Scientist: The surface this antibody Fv covers on the bacterial mitomycin resistance protein McrB is mostly helical, with a short loop alongside.

The target sequence is: MNPDKVQRSKLNTLTDLPNVGKAVAEDLGLLGITQPQDLAGQDAYEMYDRLCSLTATRHDPCMIDIFLSLVDFMQGNEPKPWWHFTEQRKAVLADKHSGFK

The starting Fv is: VH: QVQLVQSGAEVKKPGASVKVSCKASGYTFTIYLMHWVRQAPGQGLEWMGYIAPISGKTSYHQNFKDRVTMTRDTSISTAYMELSRLRSDDTAVYYCARADLADPLATGFDIWGQGTTVTVSS VL: DIVMSQSPSSLSASVGDRVTITCKSSQSLQSEFTGTNALAWYQQKPGKSPKLLIYWASNRASGVPDRFSGSGSGTDFTLTISSLQPEDFATYYCQQSWNGITFGQGTKLEIK

How do the two meet?

Colleague: Every structure and outcome here is a computed view of the interface, with no measurement behind it. Numbering is sequential along each chain, with no antibody scheme. Binder residues carry VH or VL, and the rest are the target's. VL CDR1 lies against helical residues, including Y45, D49 and L93, while VL CDR3 reaches the loop at A56 and R58. VH covers E26, L30 and much of the stretch from R50 to T55.

Scientist: What happens with VL F33V?

Colleague: The phenylalanine rests among Y45, I64, R89 and L93. With valine, predicted binding is weaker, so the start remains the running best. The variant cannot be placed reliably on the target, but a small branched side chain probably fills too little of the space the ring occupies.

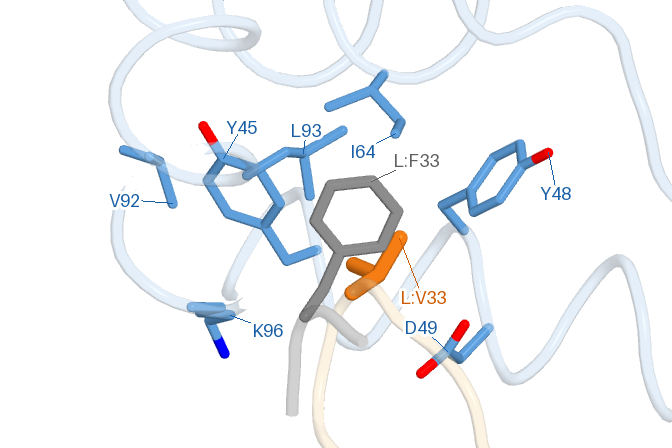
VL F33V near target Y45, I64 and L93, with the old side chain gray, the new one orange and target residues blue. These views use one predicted model apiece and draw its polar contacts as dashes; a bond that most other predictions lack is treated as absent in the text.

Scientist: And VH P104G, in CDR3?

Colleague: The proline's backbone hydrogen-bonds to R50. This swap is predicted to boost binding greatly, and the variant becomes the running best. Glycine only grazes R50, but the binder shifts: VH K57 forms a salt bridge with D27, and VH L105 settles against D49 and R50. VH L33 leaves L30 and T55, and VH H35 loses its hydrogen bond to the L54 backbone. Removing the rigid proline may let the loop find a better fit.

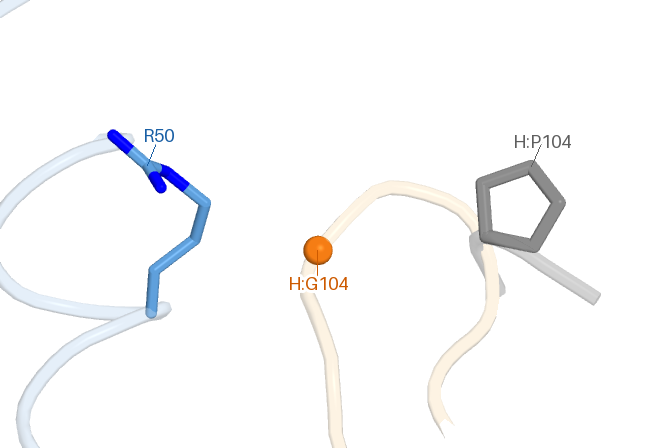
VH P104G beside target R50, with the old binder laid onto the new pose.

Scientist: On that background, what does VL F33Y do?

Colleague: The phenylalanine now touches Y45, Y48, D49, L93 and K96. Adding a hydroxyl makes the modelled interaction weaker, and the swap is dropped. Tyrosine sits against Y45, I64, R89 and L93. VH L33 regains its contacts, but the D27 salt bridge goes, as does the packing of VH L105 against D49 and R50. The ring still fits, so the cost may lie in those changes elsewhere.

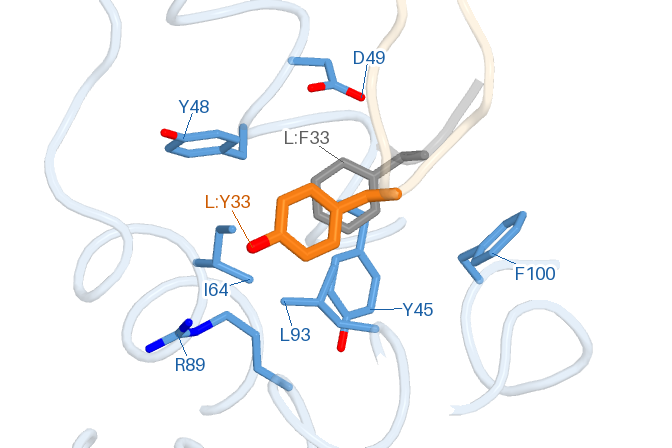
VL F33Y among target Y45, Y48, D49, I64, R89 and L93.

Scientist: What about VH Y50L together with VL S97D?

Colleague: The tyrosine, in VH CDR2, leans on T55, and the serine, in VL CDR3, just brushes A56. The pair is far inferior by the score and is set aside. No dependable pose emerges. Losing an aromatic face could hurt, as could putting a charge at the interface, but the two effects cannot be separated.

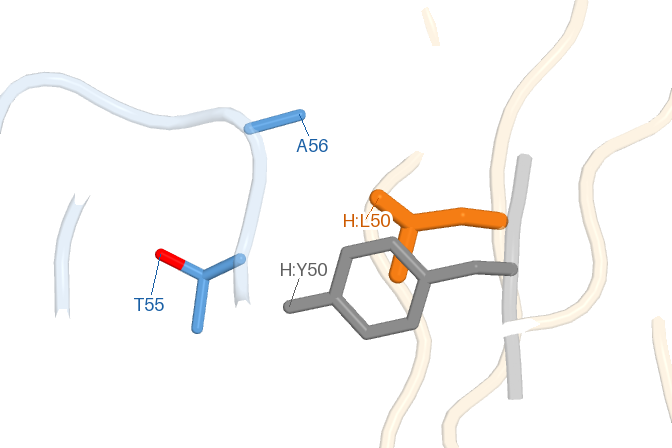
VH Y50L next to target T55 and A56.

Scientist: Back in CDR3, how does VH D103P fare?

Colleague: The aspartate makes only glancing contact with R50. Predicted binding is much weaker with proline, so aspartate stays. The binder shifts, leaving the proline just within reach of L31. VH L33 and VH T107 gain packing, while the D27 salt bridge and the VH L105 contacts with D49 and R50 disappear. Since the old residue touches so little, a restriction on loop shape is the likelier cause.

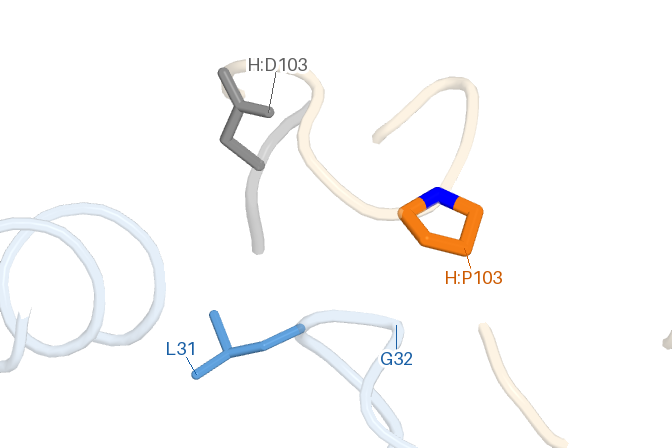
VH D103P near target L31 and G32, with the old binder laid onto the new pose.

Scientist: What comes of VL W98Q?

Colleague: This CDR3 tryptophan lies against R58 in the target's loop. The swap is predicted to diminish binding sharply and is not kept. Glutamine only skims A56, T57 and R58. An indole offers arginine a broad, electron-rich face, which a small amide probably cannot replace.

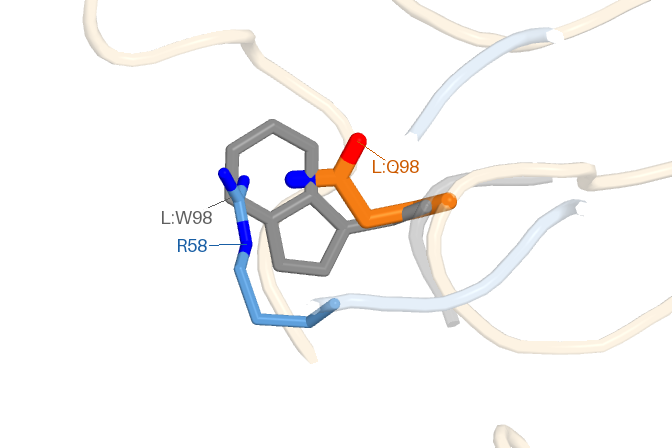
VL W98Q beside target R58.

Scientist: And VL S31P, in CDR1?

Colleague: The serine hydrogen-bonds to D49. Predicted binding is essentially unchanged, and the running best keeps serine. Proline loses the bond and hardly meets D49, which suggests that the bond matters little in this pose, or that proline makes up for it somehow.

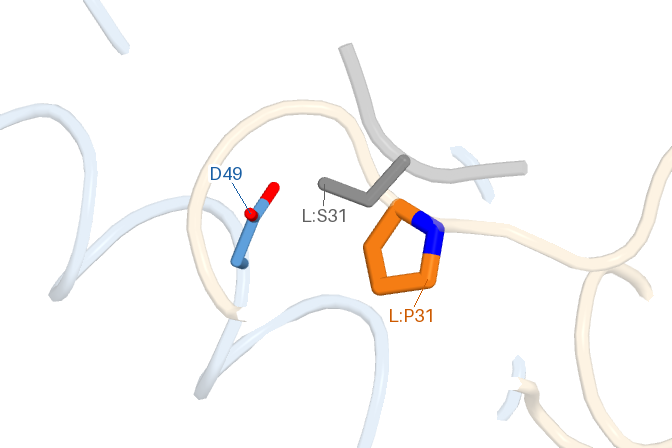
VL S31P beside target D49.

Scientist: What does VH L105I do?

Colleague: That CDR3 leucine nestles against D49, R50 and S53. With isoleucine the modelled interaction gets much weaker, so leucine is retained. The pose is too uncertain to read contacts from. The two side chains are the same size, so branching next to the backbone may disturb the fit or the loop's shape.

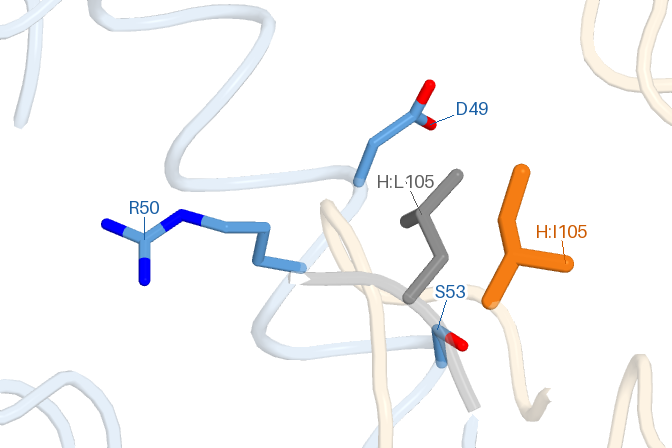
VH L105I near target D49, R50 and S53, with the variant laid onto the earlier design's pose.

Scientist: Suppose VH G104N is combined with VL F33Y?

Colleague: The glycine lightly touches R50, and the phenylalanine contacts Y45, Y48, D49, L93 and K96. This variant is inferior by the score, and neither swap is carried on. Asparagine finds no consistent partner, while tyrosine again meets Y45, I64, R89 and L93. Some packing appears elsewhere, but the D27 salt bridge is lost and VH L105 leaves D49 and S53. Tyrosine alone also weakens predicted binding on this background, so the asparagine's share is unclear.

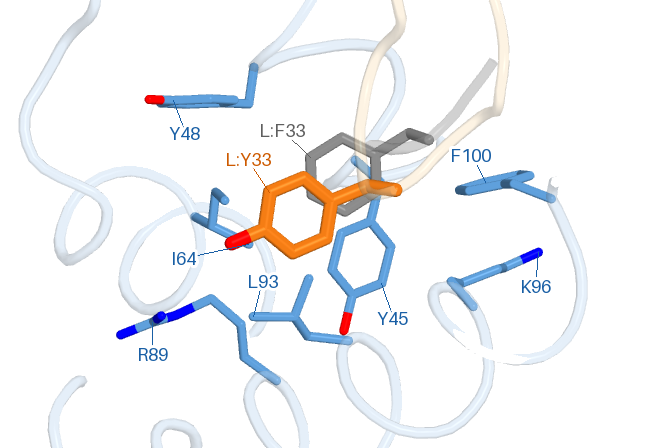
VL F33Y among target Y45, Y48, I64, R89, L93 and K96.

Scientist: How about VH L101G?

Colleague: This CDR3 leucine rests on L54. Predicted binding is stronger with glycine, giving a new running best. The binder shifts, and the glycine backbone hydrogen-bonds to R50. VH L33 returns to L30 and T55, and the framework residue VH W47 reaches A56. The D27 salt bridge and the VH L105 contacts with D49 and R50 are given up, so they are evidently not needed in every pose. Shedding the side chain may let the backbone approach the helix.

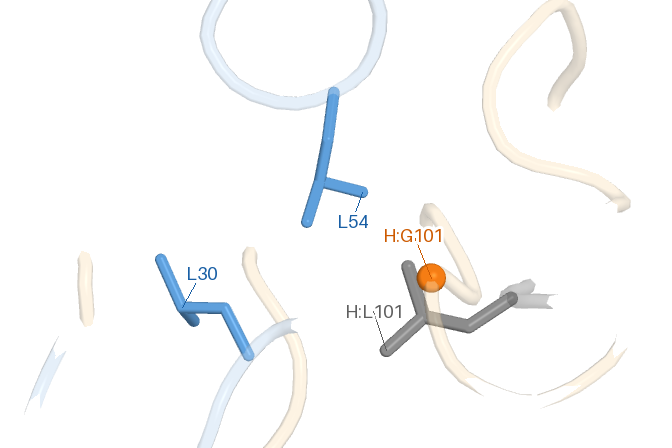
VH L101G near target L30 and L54, with the old binder laid onto the new pose.

Scientist: From there, what happens with VH L33W?

Colleague: The leucine, in CDR1, fits against L30, L54 and T55. Tryptophan is predicted to diminish binding greatly, and the running best stands. No trustworthy placement results, though a plausible reading is that this largely hydrophobic patch has no room for so large a ring.

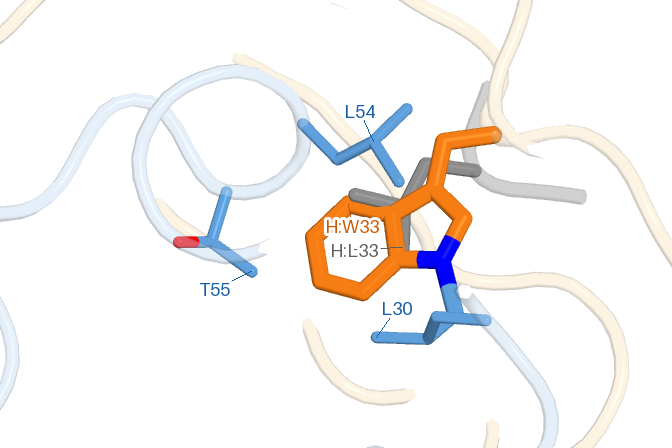
VH L33W among target L30, L54 and T55.

Scientist: And VL E32H?

Colleague: The CDR1 glutamate lies alongside L93. The modelled interaction gets weaker, so glutamate stays. Histidine keeps the L93 contact and adds both packing and a hydrogen bond with target H97. The contacts therefore don't explain the result.

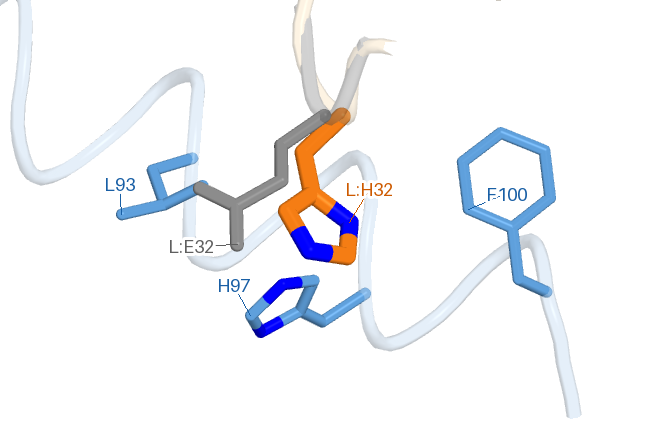
VL E32H near target L93, H97 and F100.

Scientist: In the same loop, what does VL T36K do?

Colleague: The threonine scarcely reaches D49. The lysine variant is superior by the score and takes over as the running best. Lysine forms a salt bridge with E46, and its length and positive charge probably suit this acidic side of the helix.

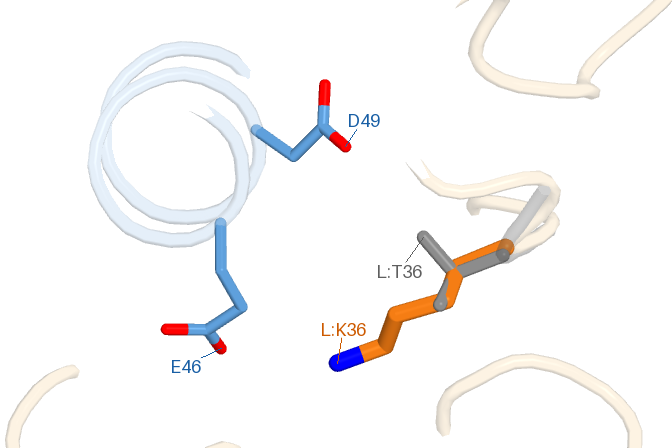
VL T36K beside target E46 and D49.

Scientist: What about VH I31G together with VL F33Y?

Colleague: The isoleucine, in VH CDR1, grazes G29 and L30. The phenylalanine now sits against Y45, I64, R89 and L93, with a backbone hydrogen bond to K96. Together the swaps are predicted to boost binding, and both join the running best. Glycine keeps the same faint contacts, and tyrosine keeps the packing without the K96 bond, so the contacts offer no clear reason. Tyrosine fares worse on the earlier background. Here the glycine may outweigh it, or the changed pose may suit it, and neither swap can take the credit alone.

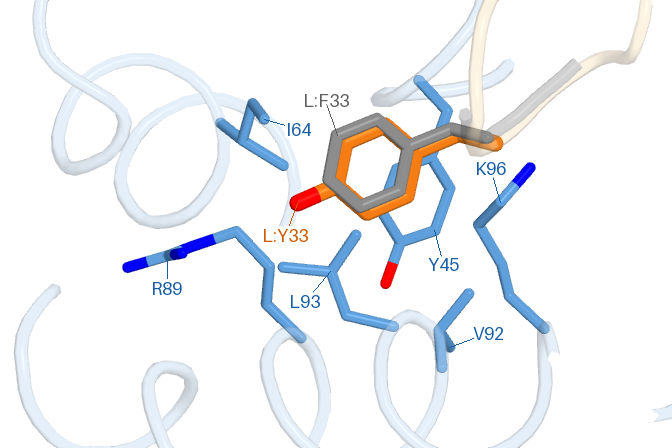
VL F33Y among target Y45, I64, R89, V92, L93 and K96.

Scientist: How does VH A102G fare?

Colleague: This CDR3 alanine brushes L30, L31, G32 and R50. The modelled interaction holds about level, so alanine remains. Glycine keeps those light contacts except the one with G32, suggesting that the methyl group contributes little.

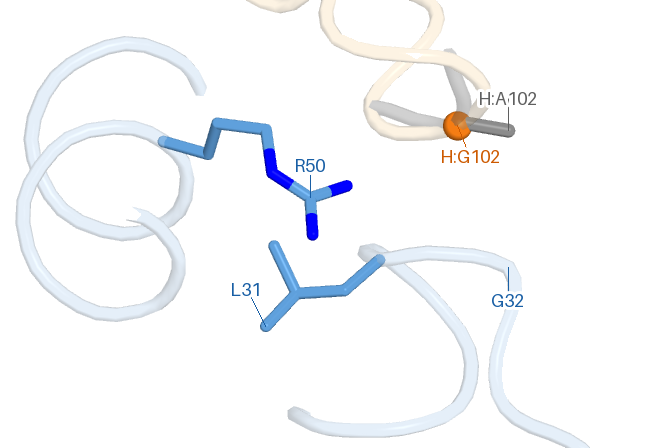
VH A102G near target L31, G32 and R50.

Scientist: Which variant ranks highest overall?

Colleague: The one carrying VH I31G, VH L101G, VH P104G, VL F33Y and VL T36K. Its predicted binding is far stronger than the start's, and its interface is modelled with confidence.

Its sequence is: VH: QVQLVQSGAEVKKPGASVKVSCKASGYTFTGYLMHWVRQAPGQGLEWMGYIAPISGKTSYHQNFKDRVTMTRDTSISTAYMELSRLRSDDTAVYYCARADGADGLATGFDIWGQGTTVTVSS VL: DIVMSQSPSSLSASVGDRVTITCKSSQSLQSEYTGKNALAWYQQKPGKSPKLLIYWASNRASGVPDRFSGSGSGTDFTLTISSLQPEDFATYYCQQSWNGITFGQGTKLEIK

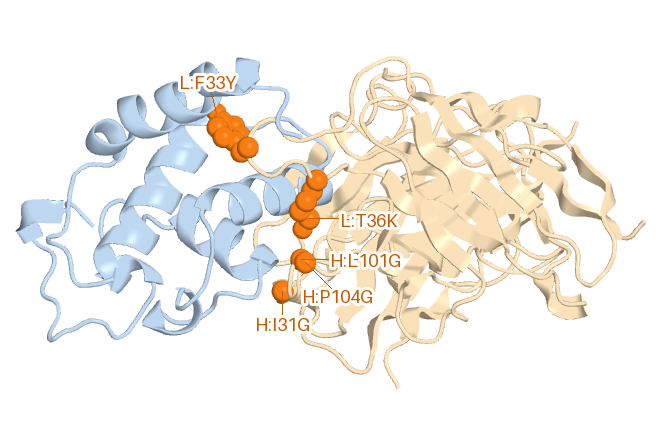
The whole final complex, with the target pale blue, the binder pale orange and the side chains that differ from the start as orange spheres.

Scientist: So what does this target want from a binder?

Colleague: On the VL side, the predictions favor an aromatic ring at VL 33 against Y45, I64, R89 and L93, with the choice of phenylalanine or tyrosine depending on the rest of the design. They favor tryptophan at VL 98 against R58, and a long, positive side chain at VL 36 to meet E46. Small hydroxyl side chains add hydrogen bonds, VL S31 and VL T34 to D49 and VL S97 to S53, although the one from VL S31 looks dispensable in an earlier pose.

On the VH side, they favor a medium hydrophobic residue at VH 33 against L30, L54 and T55. In CDR3, backbone freedom seems to count: glycine is preferred at VH 101 and VH 104, and the loop's backbone bonds to R50 and S53.

They argue against valine at VL 33, glutamine at VL 98, histidine at VL 32, tryptophan at VH 33, proline at VH 103, isoleucine at VH 105, and VH Y50L paired with VL S97D. Because the modelled pose moves as VH CDR3 changes, each preference is safest on the background where it appears.